Designing a minibinder against a bacterial YgiT-type zinc finger domain-containing protein

The target, a YgiT-type zinc finger domain-containing protein: MMKGLITICSECGNKTELREISIAFERKGVRATMSGIPAMVCPNCGEEYVPSGIASTVVDAVSRTIDGTVDLLKQTRMLRRQLVPEGKFAMQECLELALA

The starting binder, 79 residues long: GPEIRVDGDRLAIWELKDDIIYVMAAKINSDGTLSDIREAKAKVDKDIKRVNDVQFVSDKEVVVFLSGKSTAIFYEVLN

In silico complex, binder last:
Amino acid sequence: MMKGLITICSECGNKTELREISIAFERKGVRATMSGIPAMVCPNCGEEYVPSGIASTVVDAVSRTIDGTVDLLKQTRMLRRQLVPEGKFAMQECLELALA
Amino acid sequence: GPEIRVDGDRLAIWELKDDIIYVMAAKINSDGTLSDIREAKAKVDKDIKRVNDVQFVSDKEVVVFLSGKSTAIFYEVLN
């Protein structure tokens, strides 16, 4: 587990800053974007470094939300499956979440 | 080259080579040997420059944080 914050970008060597970022999580064909995530960000190259403790909390929240969404979509797909023809893509769902 | 994370008695080893990510996950036994070895192998977007971190969701699943696109992808790790 990473104890300290990453204050120097490992890609370019510039100093990082604490910012809030958004991360798009992909699981089971669902894409969920969670905003408000604290991270050390390199202003020069844009690399984003999430502290390990925050990352685990975010991962737990996102995974549970995606699993619930997948279950709901299965229920609605059973009712509407003849409206989405084979070969036409409509598989990935997008969610927007925010840390409170 | 390959990178690692140790989280308690769990070890993750990963490498992004070309557009393929390789992940190995294992338990570190008290005698230092490895057991419960699992793997994931997946193709990622060619825009991905590197893997920033791999974390355990469970003994059988990891989340991979990717640089350059602010994305993280869950992968099941299999025996």

The site combined exposed strands, a helix and neighbouring loops. Binder Ser70, Ala72 and Phe74 formed backbone hydrogen bonds along the target strand carrying Ala24 and Glu26. Binder Val63, Phe65 and Phe74 covered a hydrophobic patch made of target Ile23, Phe25 and Val59, with charged residues around it. All structures and outcomes here were computed, and none was measured experimentally.

Each trial edited the baseline, meaning the best binder so far, and only improvements were carried forward.

Trial 1 was Glu61Ile, in strand 7, where the glutamate formed a salt bridge with target Arg27. The short version: likely worse binding. The variant could not be placed reliably on the target. Isoleucine cannot pair with a positive charge, which probably explained the loss.

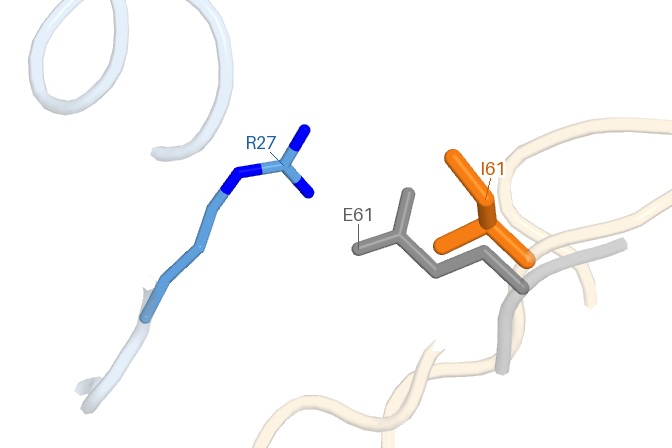
Glu61Ile overlaid on the baseline pose near target Arg27, with the old side chain gray, the new one orange and the target blue. Each close-up shows one of several predicted models, with close polar atoms joined by dashes; the text follows the consensus of the predictions, so the two can differ.

Trial 2 was Phe74Glu, in strand 8. The ring lay against target Phe25, Arg27, Val59 and Ser63. Predicted binding worsened, and no dependable binding mode emerged. A carboxylate was presumably costly to bury on this largely hydrophobic surface.

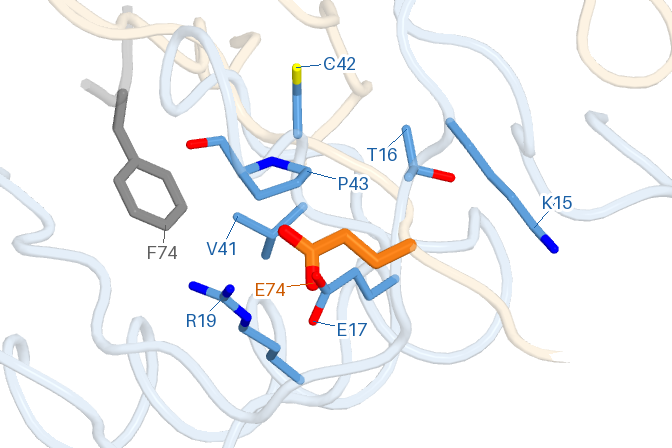
Phe74Glu overlaid on the baseline pose, with target Lys15, Thr16, Glu17, Arg19, Val41, Cys42 and Pro43.

Trial 3, Ser70Val, replaced a loop serine that hydrogen-bonded to target Glu48 and to the backbone of target Ala24. Against the baseline, the variant was computed to bind more weakly. Its placement was uncertain, but valine lacks a hydroxyl for Glu48, and its branching may have strained the loop.

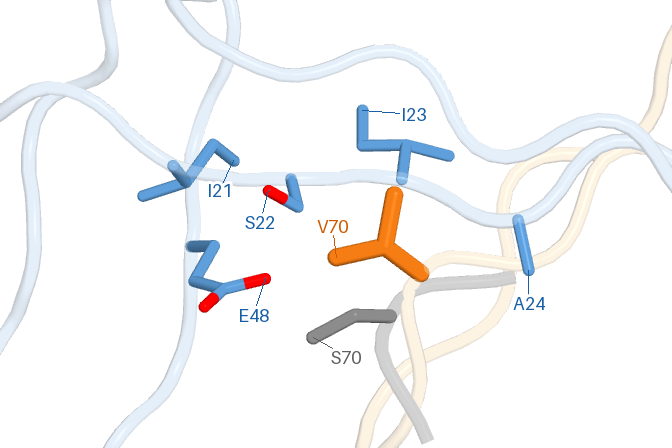
Ser70Val overlaid on the baseline pose, with target Ile21 through Ala24 and Glu48.

Trial 4 was Asp19Ser/Gln55Phe/Ser70Arg. Loop residue Asp19 had no lasting target contact, Gln55 in strand 6 grazed target Ser52, Ala55 and Ser56, and Ser70 bonded to target Ala24 and Glu48. With these edits, the modelled binder appeared to bind about as tightly, so none was kept. Ser19 still made no lasting contact, while Phe55 rested on target Ser52 and Ala55. Arg70 retained the backbone bond, reached target Ile21 and formed a salt bridge with target Glu48. Gains and costs may have cancelled.

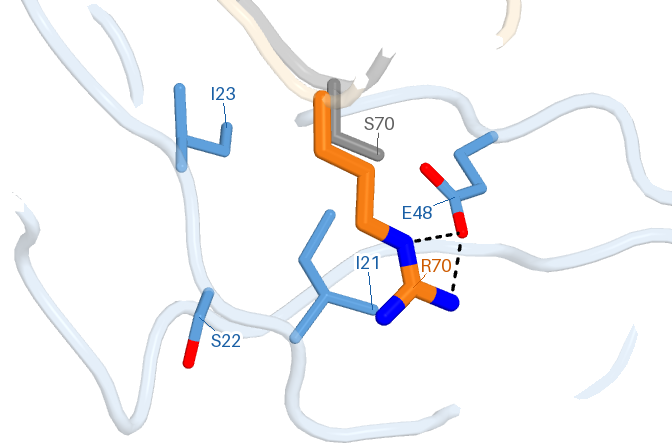
Ser70Arg with target Ile21, Ser22, Ile23 and Glu48.

Trial 5, Val63Phe, enlarged a strand 7 residue that touched target Val59. In short, binding was predicted to be worse. The complex could not be modelled with confidence, perhaps because the ring was too big for the space.

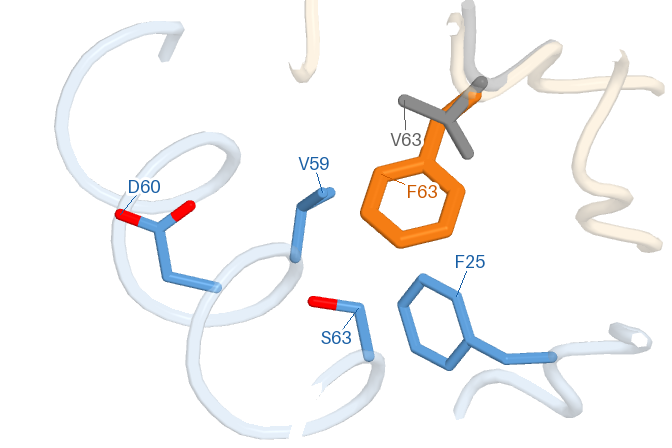
Val63Phe overlaid on the baseline pose, with target Phe25, Val59, Asp60 and Ser63.

Trial 6, Val63Gly, removed the same side chain from beside target Val59. Computed binding worsened, with no clear docking arrangement. Glycine probably left a gap and may also have loosened the strand.

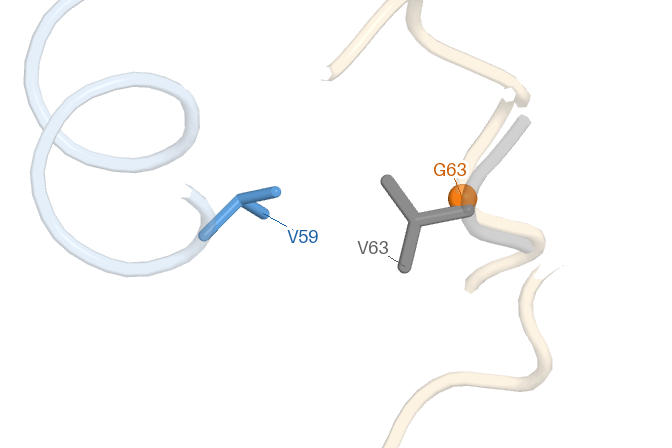
Val63Gly overlaid on the baseline pose beside target Val59.

Trial 7 was Asn52Gln/Gln55Leu/Phe74Glu. In strand 6, Asn52 brushed target Glu47 and Glu48, and Gln55 skimmed the target helix. Phe74 covered the hydrophobic patch. Compared with the baseline, the variant was expected to bind more weakly, and its position was unresolved. Phe74Glu had been unfavourable alone and could have sufficed, so little could be said of the other edits.

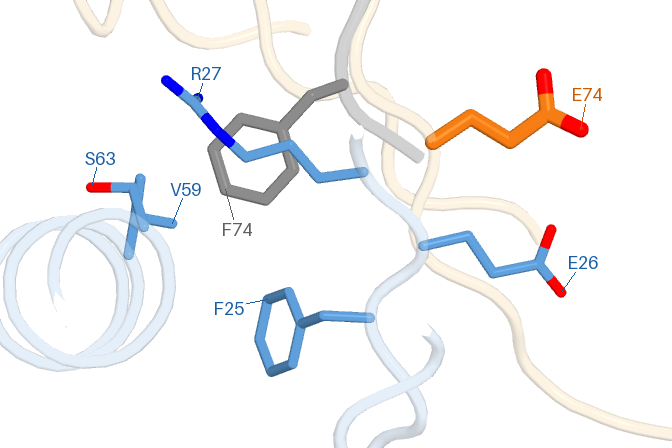
Phe74Glu overlaid on the baseline pose, with target Phe25, Glu26, Arg27, Val59 and Ser63.

Trial 8, Val63Leu, added one carbon to the side chain facing target Val59. With leucine, the binder was predicted to bind less tightly and had no reliable placement. Since both larger and smaller replacements had lost, valine's size and preference for strands probably both mattered.

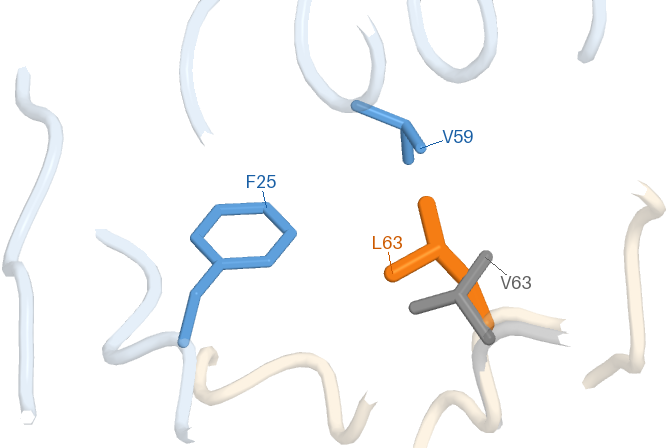
Val63Leu overlaid on the baseline pose, with target Phe25 and Val59.

Trial 9, Ser70Phe/Ala72Thr/Phe74Tyr, changed the residues whose backbones paired with target Ala24 and Glu26. Ala72 and Phe74, both in strand 8, also touched target Phe25. The short version: likely worse binding. No trustworthy complex emerged. Added bulk may have disturbed the strand pairing, though no single edit could be blamed.

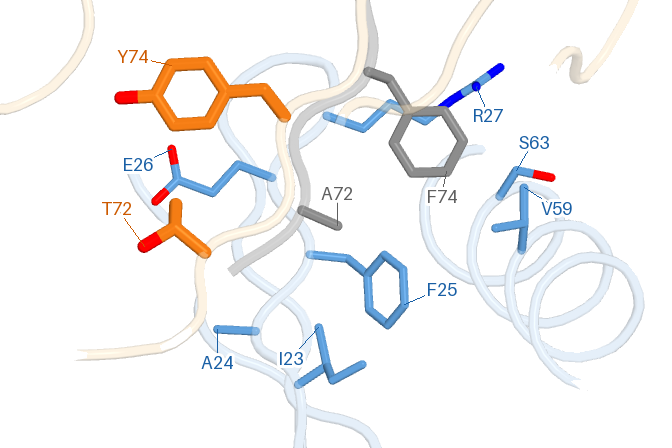
Phe74Tyr and Ala72Thr overlaid on the baseline pose, with target Ile23 through Arg27, Val59 and Ser63.

Trial 10 was Gln55Phe alone, replacing the glutamine that lightly touched target Ser52, Ala55 and Ser56. Predicted binding improved, and the variant became the baseline. The ring settled against target Ser52 and Ala55, probably covering the helix better than a flexible, polar side chain had. This suggested that the other edits in trial 4 had together offset its benefit.

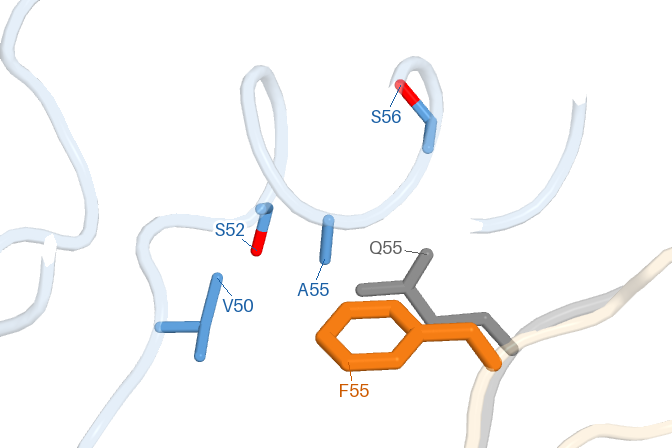
Gln55Phe with target Val50, Ser52, Ala55 and Ser56.

Trial 11 was Arg10Tyr, in strand 2, where arginine made no consistent target contact. Against the baseline, the variant was computed to bind much more tightly, and the edit was kept. Tyr10 lay against target Ser52, and binder Asp7 now touched and hydrogen-bonded to that serine too. The tyrosine seemed to help seat this whole edge of the binder.

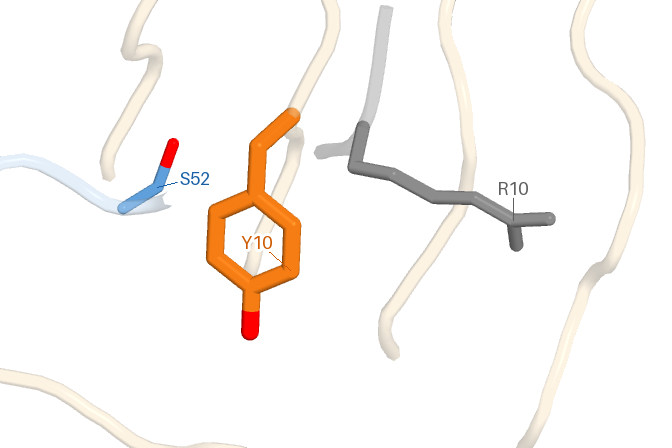
Arg10Tyr beside target Ser52, with the old binder overlaid on the new pose.

Trial 12 was Ile4Val/Arg5Met/Ser67Ala. In strand 1, Ile4 had no regular target contact, while Arg5 touched target Ile6 and Tyr49 and bonded to the backbone of target Val50. Loop residue Ser67 hydrogen-bonded to target Glu47. With these edits, the modelled binder appeared to bind more tightly, and all three joined the baseline.

Val4 remained out of regular contact, Met5 retained only Tyr49, and Ala67 just brushed Glu47. Elsewhere, binder Asp7 reached target Ile6 but lost the bond from its own backbone to target Ser52. Binder Arg50 gained a salt bridge with target Glu47, and binder Val57 met target Val59. A small resettling of the interface may have produced the gain, which could not be assigned to one edit.

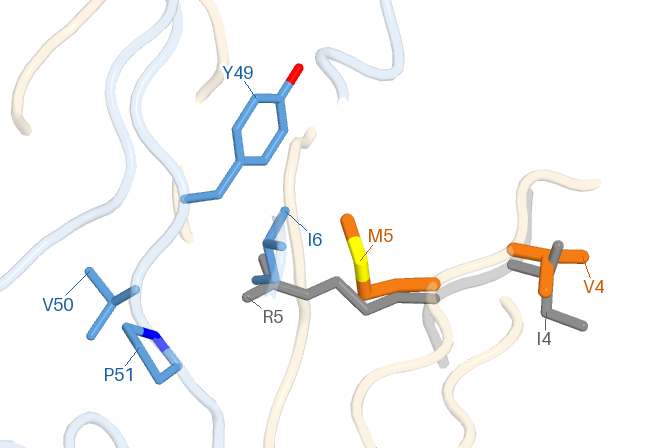
Arg5Met and Ile4Val with target Ile6, Tyr49, Val50 and Pro51.

Trial 13, Tyr10Arg, put arginine back in place of the ring resting on target Ser52. In short, predicted binding was far worse. Arg10 made no stable contact. Binder Met5 lost target Tyr49, and binder Asp7 lost target Ile6 and its bond to the Ser52 backbone, although binder Arg50 gained contact with target Glu11. This supported the idea that Tyr10 held its neighbours against the target.

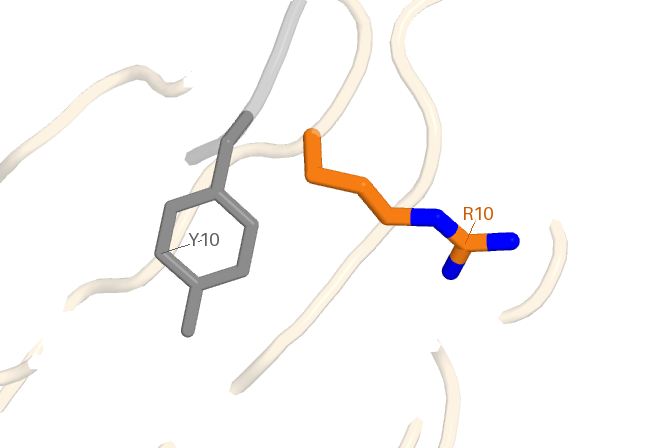
Tyr10Arg, with the old binder overlaid on the new pose and no target residue near enough to draw.

Trial 14 was Ser70Phe alone, at the loop position bonded to target Ala24 and Glu48. Computed binding worsened sharply, and the binder's placement became uncertain. Like valine, phenylalanine offered Glu48 no side-chain hydrogen bond, whereas serine and the better-tolerated arginine both could. Polarity therefore seemed more important here than size.

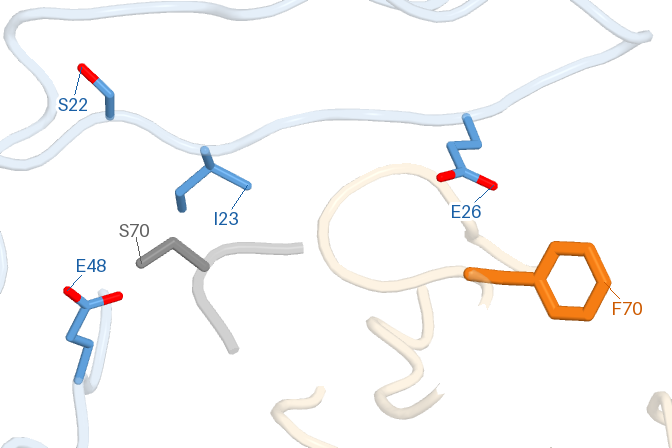
Ser70Phe overlaid on the baseline pose, with target Ser22, Ile23, Glu26 and Glu48.

Trial 15 was Phe55Leu/Ala72Ile/Phe74Trp. Phe55 covered target Ser52 and Ala55, Ala72 touched target Phe25, and Phe74 sat among target Phe25, Arg27, Val59, Val62 and Ser63. Compared with the baseline, the variant was expected to bind far more weakly. Without a dependable structure, crowding along strand 8 and the loss of the ring at position 55 both remained plausible causes.

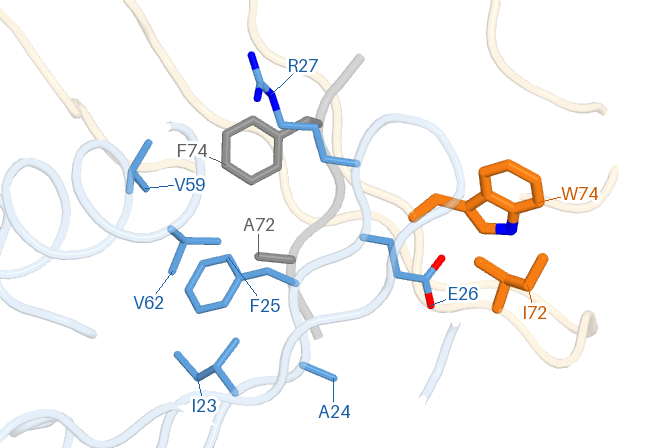
Phe74Trp and Ala72Ile overlaid on the baseline pose, with target Ile23 through Arg27, Val59 and Val62.

Trial 16 was Asp7Trp, in strand 1. The aspartate touched target Ile6 and hydrogen-bonded to both the backbone and side chain of target Ser52. With tryptophan, the binder was predicted to bind less tightly. Trp7 spread across target Leu5, Ile6, Met40 and Tyr49 through Ser52, but the hydrogen bonds were gone. Broader contact apparently did not repay their loss.

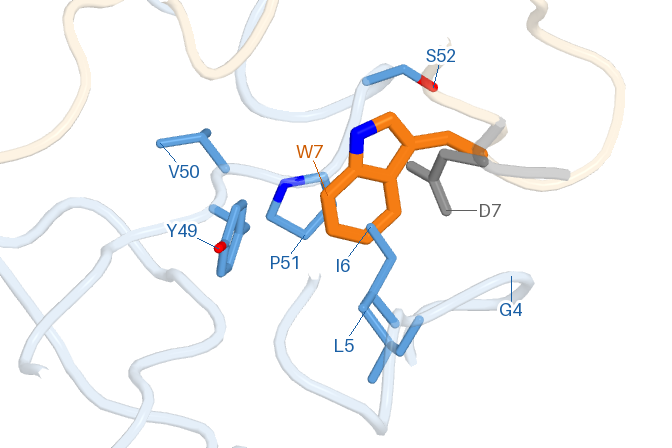
Asp7Trp with target Gly4 through Ile6 and Tyr49 through Ser52.

Trial 17 was Arg50Lys/Asn52His/Phe74Asn. Loop residue Arg50 formed salt bridges with target Glu11 and Glu47. Asn52 bonded to target Glu47 and the Glu48 backbone and touched target Tyr49, while Phe74 covered the hydrophobic patch. The short version: likely much worse binding. No reliable arrangement was found. Losing the ring was a plausible cause, given trial 2, but disturbed polar contacts could also have contributed.

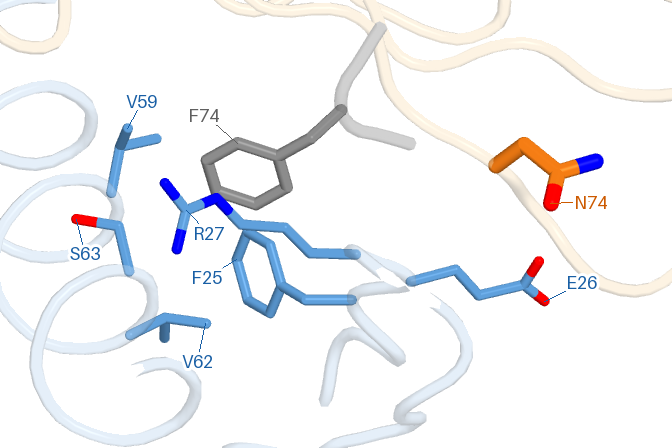
Phe74Asn overlaid on the baseline pose, with target Phe25, Glu26, Arg27, Val59, Val62 and Ser63.

The best design came from trial 12 and carried Ile4Val/Arg5Met/Arg10Tyr/Gln55Phe/Ser67Ala. It was predicted to bind far better than the start, with a confidently modelled interface.

Its sequence: GPEVMVDGDYLAIWELKDDIIYVMAAKINSDGTLSDIREAKAKVDKDIKRVNDVFFVSDKEVVVFLAGKSTAIFYEVLN

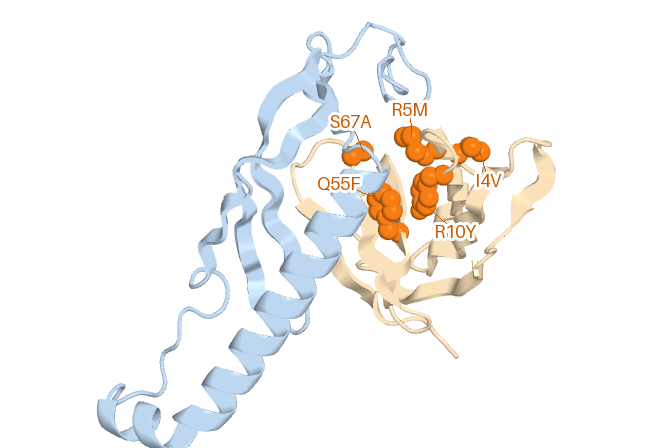
The final complex, with the target pale blue, the binder pale orange and side chains that differ from the start as orange spheres.

Against this target, the predictions favoured a binder that paired its backbone with target Ala24 and Glu26 and covered the adjacent hydrophobic patch. That meant keeping valine at binder position 63 and phenylalanine at 74. Binder Phe65 and the small Ala72 shared this surface, though neither was edited alone. The clearest gains came from aromatic rings at binder positions 10 and 55, facing the helix around target Ser52.

Around that core, the predictions favoured matched polar partners: binder Asp7 for target Ser52, binder Glu61 for target Arg27, and a hydrogen-bond donor such as serine at binder position 70 for target Glu48. Binder Arg50 and Asn52 also engaged the target's glutamates in the best design. The predictions disfavoured replacing Phe74 with a charged or polar residue, resizing Val63, and trading the polar contacts at positions 7, 61 or 70 for hydrophobic bulk.